Scientist: The target is a helix-turn-helix protein from Flavobacterium: MSDSIIVHNLDVQQLKEIINTTVKNQLNDVFEALKREKNETLLTREETYRLLKIDSTTLWYWTRDGKLKCYAIGNRRYYKKSEVLECLTLLKK

The starting nanobody, numbered sequentially along its chain, is: QVQLQESGGGLVQSGGSLRLSCAASRNISDFYAMGWYRQAPGNQRELVASINDDGSTIYVDSVKGRFTISRDIAENTVYLQMNSLNPEDTAVYYCKGELTRGGGDYDYWGKGTQVTVSS

Folding the sequences together gives this model.
């Protein structure tokens, strides 16, 4: 075959393993990127206090106190789901 | 579409009182929170007082006991009663309304009213 490449010390099984490993690694990278993107969901006030199982007034206080950051695009506000979930910090002994 | 108009600012001597008013173009019961912010020259805008839809209030420590936020749904107005004023209260005071509509949360600001406290 005029398209052949000759590589020393590499058989078909070794080439197959290199290809499979490379594909697995790239798929894992894509999967982790999708997990990160999924975790950056934007939440409304209502979605946020329902997720945290607190009332609207408590979320209002937490936002004023800086316990939870509220973001804005123009005059519209939202919370980042990843940061909201970080508020669920386990107490240490 | 949503408009907030402040009034009641002005010049007052130290120890004096002013009452700010914020009239809304829509029913103030539609806002989940309304409040007063202030900005002195060279500073960032800061919260002064806020009141939510259940009547809970927040005050910054520097105004506790001196300022009172209230609302009158029938007059469609939020008030800030400012007593025992001192020169550090000098700022432009802004009314803010926080509203949920159409699946989103929105902020609306008034144009501000100047409060100047002379020593």
């Amino acid at each position: 075959m005029s398209d052949s490449i000759i590589v020393h010390n590499l058989d078909v099984q070794q080439l197959k393993e290199i290809i499979n490993t490379t594909v697995k690694n790239q798929l894992n990278d894509v999967f982790e990127a999708l997990k990160r993107e999924k975790n950056e969901t934007l939440l409304t006030r209502e979605e946020t206090y329902r997720l945290l199982k607190i009332d609207s007034t408590t979320l209002w206080y937490w936002t004023r106190d800086g316990k939870l950051k509220c973001y804005a695009i123009g005059n519209r506000r939202y919370y980042k789901k990843s940061e909201v979930l970080e508020c669920l910090t386990l107490l240490k002994k | 579409q949503v408009q907030l108009q402040e009034s009641g600012g002005g010049l007052v001597q130290s120890g004096g009182s002013l009452r700010l008013s914020c009239a809304a173009s829509r029913n103030i019961s539609d806002f989940y929170a309304m409040g007063w912010y202030r900005q002195a020259p060279g500073n960032q805008r800061e919260l002064v007082a806020s009141i939510n839809d259940d009547g809970s209030t927040i005050y910054v420590d520097s105004v506790k006991g001196r300022f009172t936020i209230s609302r009158d749904i029938a007059e469609n107005t939020v008030y800030l009663q400012m007593n025992s004023l001192n020169p550090e209260d000098t700022a432009v005071y802004y009314c803010k309304g926080e509203l949920t509509r159409g699946g989103g949360d929105y902020d609306y600001w008034g144009k501000g009213t100047q409060v100047t406290v002379s020593s």

Colleague: However plausible they seem, all the structures and binding effects here are predictions, not measurements.

Scientist: What is your verdict on D107N in the binder: a help, a hindrance, or neither?

Colleague: A large predicted hindrance. In CDR3, Asp107 forms a salt bridge with target Arg77 and backbone hydrogen bonds with target Asn75. With Asn, no reliable complex emerges. The two side chains are similar in size, so the lost charge is the likely cause.

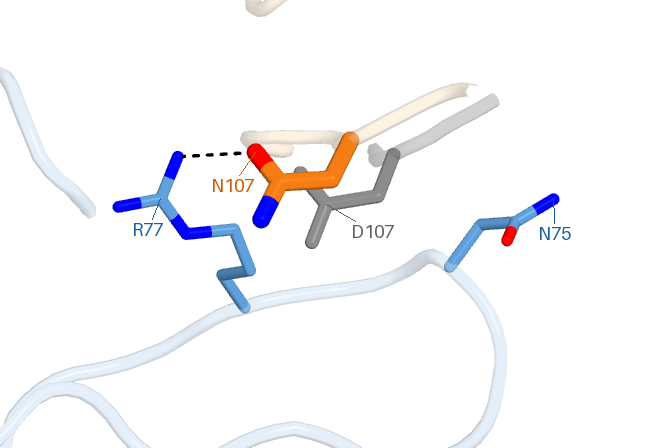
D107N beside target Asn75 and Arg77, with the old side chain gray, the new one orange and target residues blue. Each close-up shows one of several predicted models, with close polar atoms joined by dashes; a bond that most other predictions lack is treated as absent in the text.

Scientist: S56F: keep or toss, binding-wise?

Colleague: Keep; predicted binding improves. In CDR2, the binder's Ser56 rests against target Tyr61, while Phe reaches target Thr57 as well. The broader packing seems to outweigh two lost hydrogen bonds, from binder Tyr37 to target Arg64 and from the binder's Gly103 backbone to target Arg76. This design becomes the incumbent, the one later changes build on.

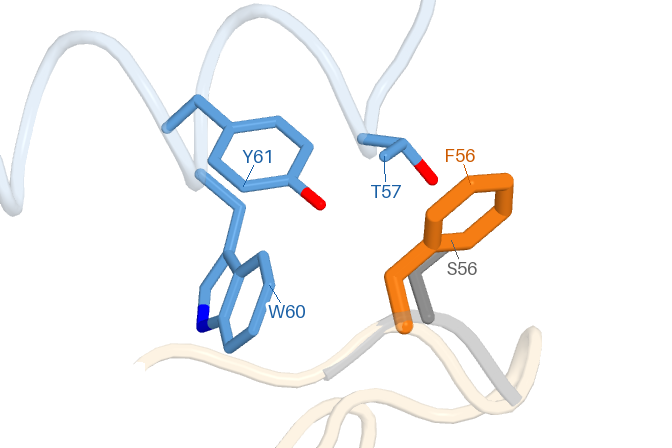
S56F with target Thr57, Trp60 and Tyr61.

Scientist: Is D54W harmful or helpful to the complex?

Colleague: Neither; it is modelled as roughly neutral. Asp54 in CDR2 hydrogen-bonds to target Thr57, whereas Trp only grazes target Ser56 and Thr57. That bond appears dispensable, but the ring offers little, and the incumbent stays.

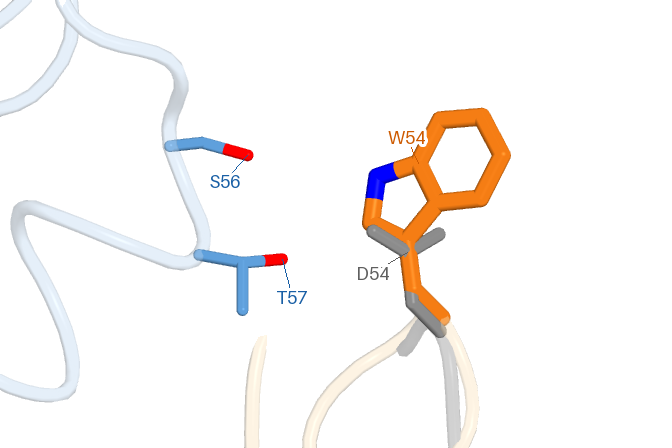
D54W near target Ser56 and Thr57.

Scientist: Say we engineer I58Y and D107E into the binder. Gain, loss, or no real change?

Colleague: A predicted gain, and both enter the incumbent. Ile58 in CDR2 lies against target Trp60, Tyr61 and Arg64. Tyr keeps those contacts and adds a hydrogen bond to target Asp65. Glu107 retains the salt bridge to target Arg77 and the backbone pairing with Asn75.

Elsewhere, binder Tyr32, Ser50 and the Thr57 backbone gain hydrogen bonds to target Arg77, Arg64 and Tyr61, respectively, while binder Ala33 eases off target Trp60. The changes arrive together, so this design credits neither alone.

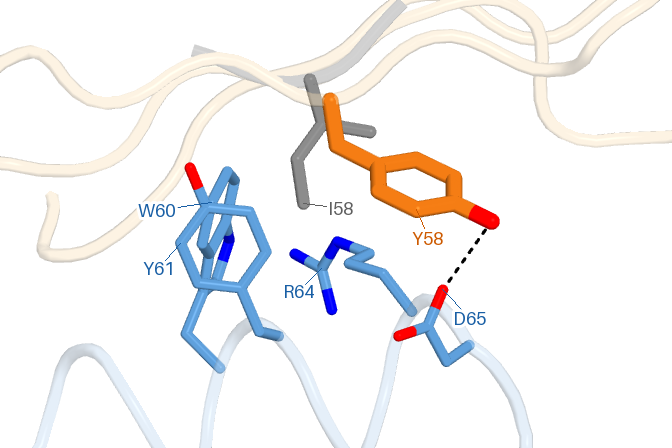
I58Y among target Trp60, Tyr61, Arg64 and Asp65.

Scientist: Your verdict on A33L with G103W: help, hindrance, or neither?

Colleague: A severe hindrance, by prediction. Ala33 in CDR1 and Gly103 in CDR3 only brush the target, the first at Trp60 and Arg64, the second at Thr44 and Arg76. With both enlarged, the binder cannot be placed with confidence. There may be too little room, or the loop may need glycine's flexibility.

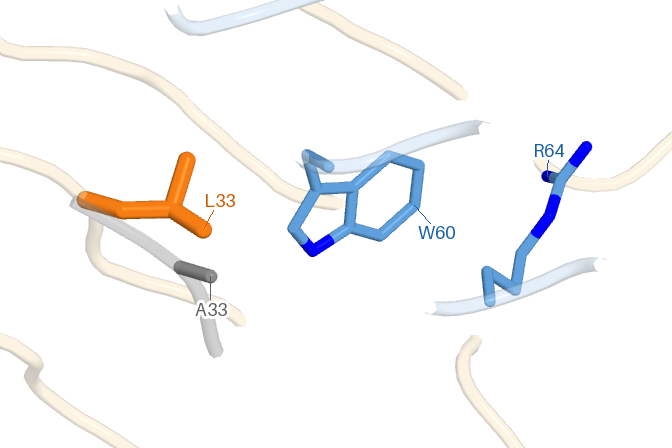
A33L near target Trp60 and Arg64.

Scientist: Y32F plus D105P: keep or toss?

Colleague: Toss; expected binding worsens sharply. Tyr32 in CDR1 leans on target Arg45 and hydrogen-bonds to Arg77. Asp105 in CDR3 bonds to the backbones of both those residues. The new design has no dependable bound structure. Phe lacks the hydroxyl, and Pro lacks both the carboxylate and a backbone NH, so either could be responsible.

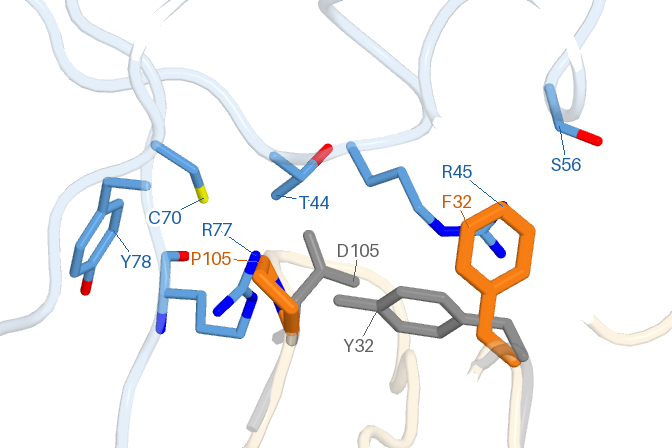
D105P and Y32F, laid onto the earlier design's pose, with target Thr44, Arg45, Ser56, Cys70, Arg77 and Tyr78.

Scientist: Is K96Y harmful or helpful?

Colleague: Harmful, as computed. Lys96 in CDR3 sits near target Arg77, another positive charge. Tyr removes that pairing but scarcely reaches target Arg64. Binder Ala33 regains its packing against target Trp60, while binder Tyr32 loses its bond to Arg77. Perhaps Lys helps organize its neighbours despite the apparent repulsion.

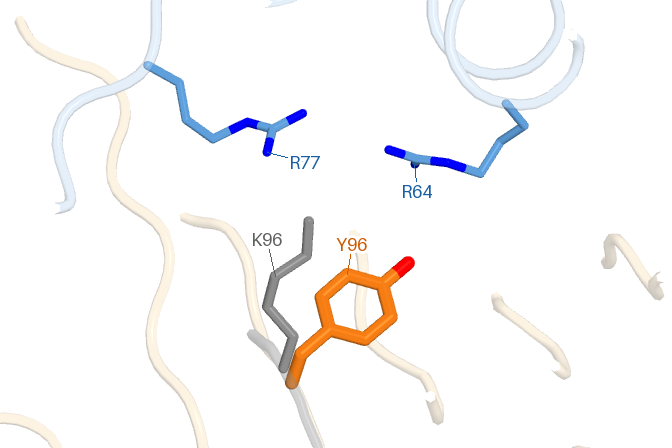
K96Y with target Arg64 and Arg77.

Scientist: Say we put in F56D. Gain, loss, or no real change?

Colleague: No real change in predicted binding, so Phe stays. Phe56 contacts target Thr57 and Tyr61, while Asp contacts Trp60 and Tyr61. Hydrogen bonds from binder Asn52 to target Thr57 and from the binder's Thr57 backbone to target Tyr61 disappear. An aromatic ring seems unnecessary here, at least in this incumbent.

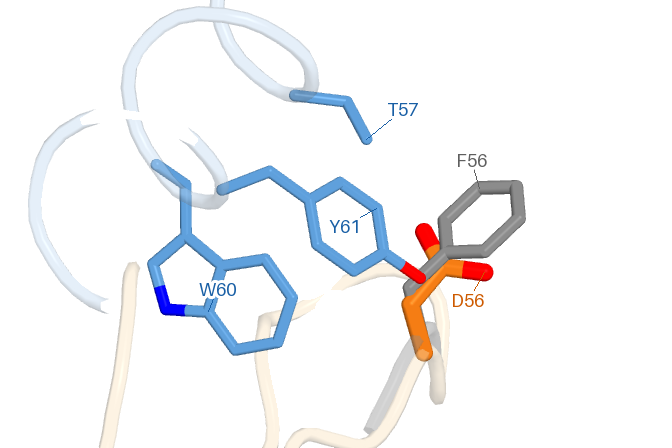
F56D beside target Thr57, Trp60 and Tyr61.

Scientist: Could you give me a verdict on S50W with Y58E?

Colleague: A major predicted hindrance. Ser50 in CDR2 sits against target Trp60 and hydrogen-bonds to Arg64, while binder Tyr58 spans the same helical patch. No credible binding arrangement emerges after the changes. Trp may crowd the site, and Glu may lose packing and repel target Asp65, but their effects cannot be separated.

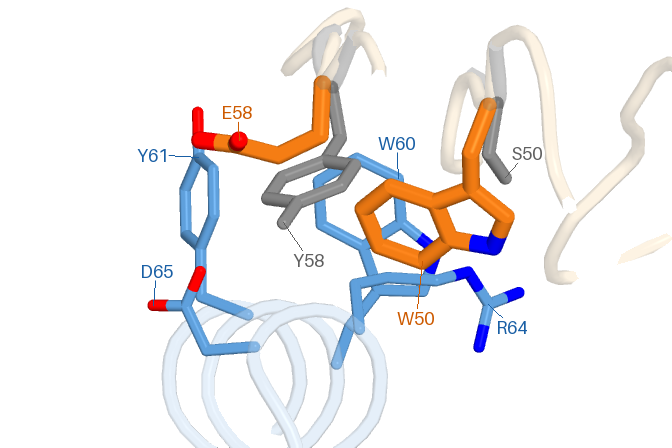
Y58E and S50W, laid onto the earlier design's pose, with target Trp60, Tyr61, Arg64 and Asp65.

Scientist: F56D together with E107D: keep or toss?

Colleague: Toss; modelled binding is far worse. Asp56 keeps only target Tyr61 of Phe's two partners. Asp107, like Glu, forms a salt bridge with target Arg77 and pairs with the Asn75 backbone, so the contacts do not explain the drop. Since F56D alone is neutral, the longer Glu107 appears to matter, at least alongside Asp56.

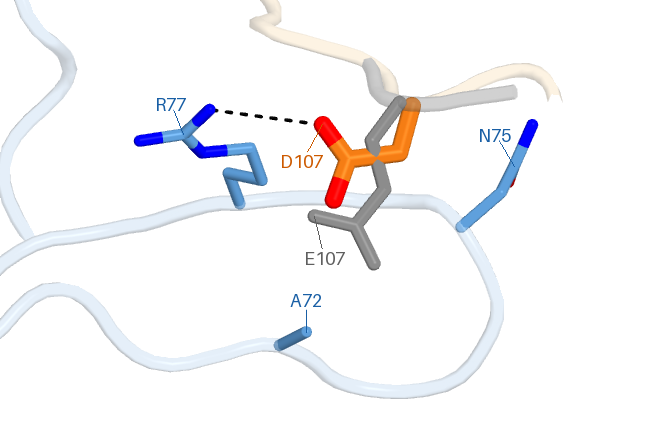
E107D with target Ala72, Asn75 and Arg77.

Scientist: Is D105W harmful or helpful to the complex?

Colleague: Very harmful, in the prediction. Asp105's bonds to the backbones of target Arg45 and Arg77 vanish, and the binder sits differently, with Trp against target Trp60, Thr63 and Arg64. This suggests that Asp105 helps fix the binder's orientation.

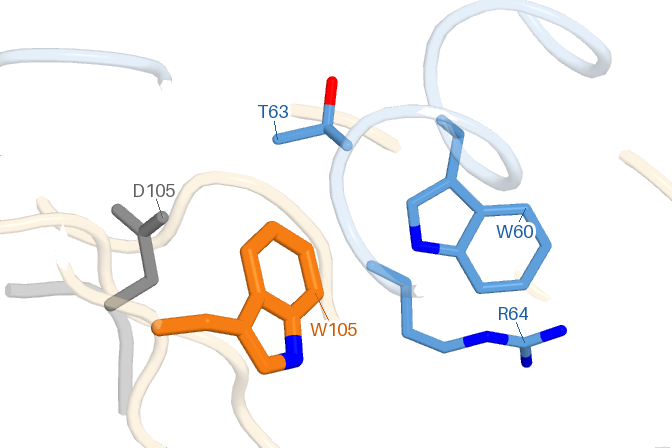
D105W, with the old binder laid onto the new pose, near target Trp60, Thr63 and Arg64.

Scientist: Suppose we introduce N52V. Gain, loss, or no real change?

Colleague: A large computed loss. Asn52 in CDR2 hydrogen-bonds to target Thr57 and rests on Trp60. Val touches both, but its side chain cannot hydrogen-bond. Binder Tyr32, Ser50 and Asp54 also lose their bonds to the target. New contacts from binder Ala33, Leu47 and Asp53 apparently cannot replace that polar network.

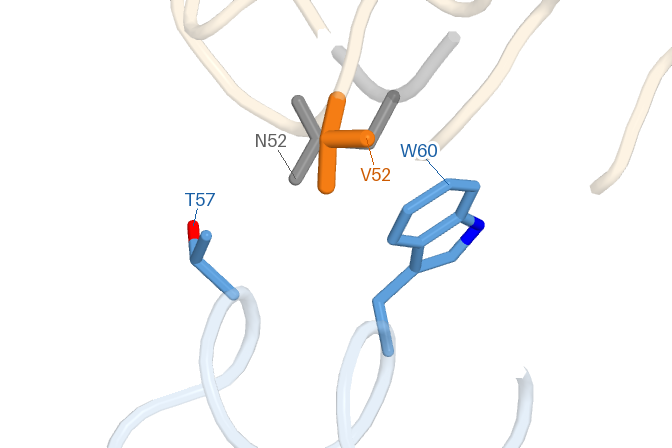
N52V beside target Thr57 and Trp60.

Scientist: And Y58R: a help, a hindrance, or neither?

Colleague: A predicted hindrance. Arg keeps Tyr's packing against target Trp60, Tyr61 and Arg64, and replaces the hydrogen bond to Asp65 with a salt bridge. However, binder Lys96 now lies near target Arg64 too. Gathering positive charge there may cost more than the bridge earns.

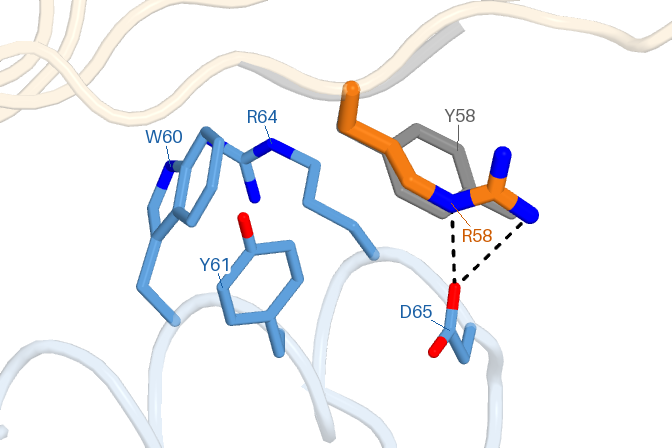
Y58R among target Trp60, Tyr61, Arg64 and Asp65.

Scientist: D105S: keep or toss?

Colleague: Toss; predicted binding falls steeply. Where Asp105 holds the backbones of target Arg45 and Arg77, Ser yields no trustworthy complex. A short, neutral side chain probably cannot substitute for a carboxylate in these positively charged surroundings.

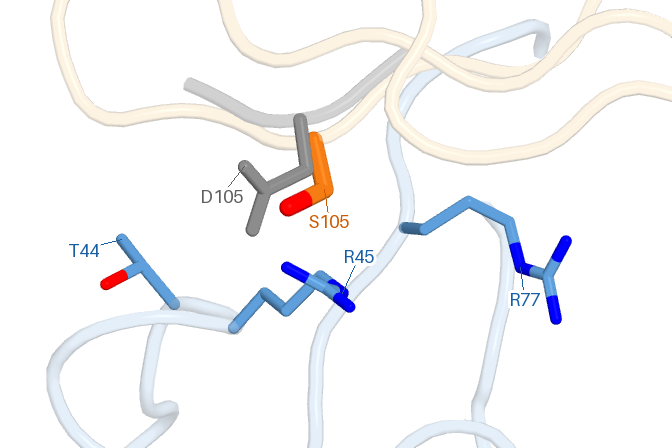
D105S with target Thr44, Arg45 and Arg77.

Scientist: Is K96W with Y106D harmful or helpful?

Colleague: It is expected to be very harmful. Binder Lys96 lies near target Arg77, and Tyr106 in CDR3 covers target Asn75 and Arg76. With both replaced, the binder's placement becomes uncertain. Added bulk at 96 or lost aromatic packing at 106 could be to blame.

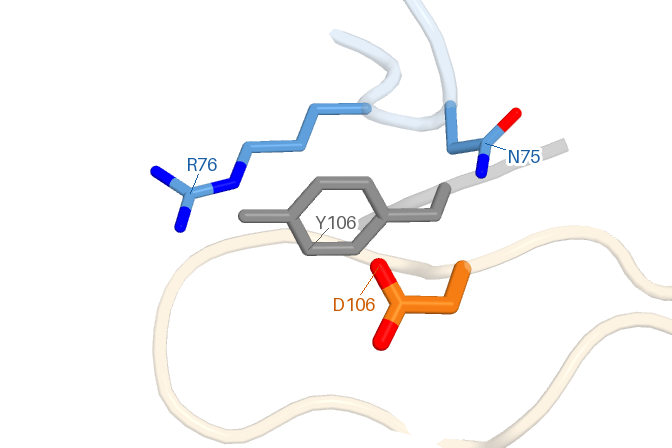
Y106D near target Asn75 and Arg76.

Scientist: Say we engineer in D105E. Gain, loss, or no real change?

Colleague: A large predicted loss. Glu preserves Asp's bonds to the target backbone and even adds a salt bridge to target Arg45, so its own contacts do not explain this. Nearby, binder Tyr32 loses its bond to target Arg77, binder Glu98 stops packing against that residue, and binder Lys96 nears target Arg64. The extra length may disturb the surrounding fit.

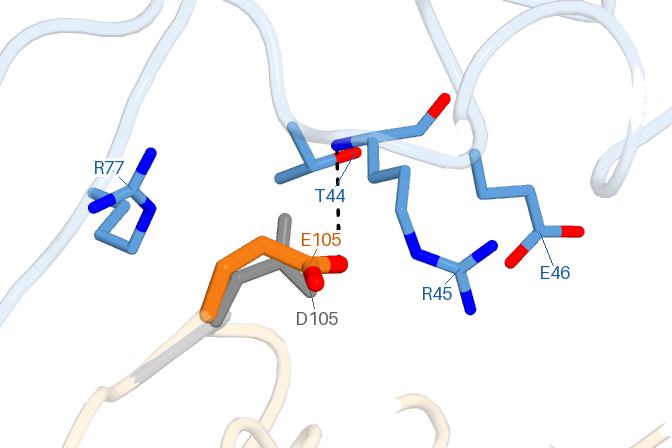
D105E with target Thr44, Arg45, Glu46 and Arg77.

Scientist: Which design is best overall?

Colleague: The incumbent carrying S56F, I58Y and D107E. It is predicted to bind far better than the start, with moderate confidence in its interface: QVQLQESGGGLVQSGGSLRLSCAASRNISDFYAMGWYRQAPGNQRELVASINDDGFTYYVDSVKGRFTISRDIAENTVYLQMNSLNPEDTAVYYCKGELTRGGGDYEYWGKGTQVTVSS

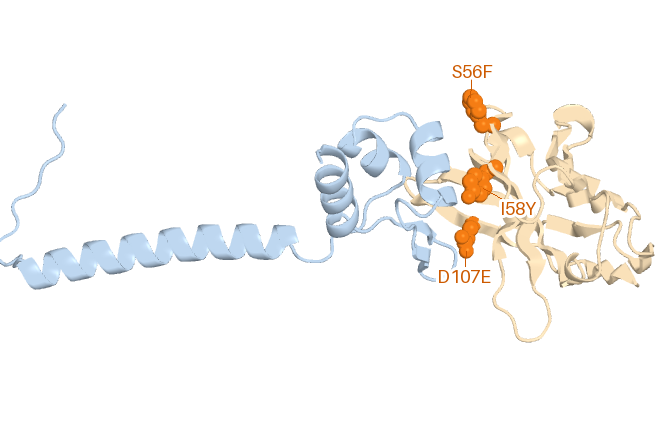
The whole final complex, with the target pale blue, the binder pale orange and side chains that differ from the start as orange spheres.

Scientist: What does this target want from a binder?

Colleague: The predictions favor covering two patches. Against the target helix bearing Thr57, Trp60, Tyr61, Arg64 and Asp65, they favor a CDR2 that combines packing with hydrogen bonds: polar Asn52, aromatic Tyr58 and probably a small Ser50. Binder position 56 does better with Phe than Ser, though Asp can serve alongside Glu107, and position 54 tolerates Trp.

Against target Arg45 and Asn75 through Arg77, they favor an acidic CDR3, with Glu98 forming salt bridges, Asp specifically at 105, and a negative charge at 107, probably best as Glu. Binder Tyr32 and Tyr106 add packing, although neither is changed alone.

They argue against neutralizing binder position 107, replacing Asp105 even with Glu, or placing Val at 52, Arg at 58 or an aromatic at 96. Added bulk at 33, 50 and 103 is also suspect, though that evidence comes only from paired changes.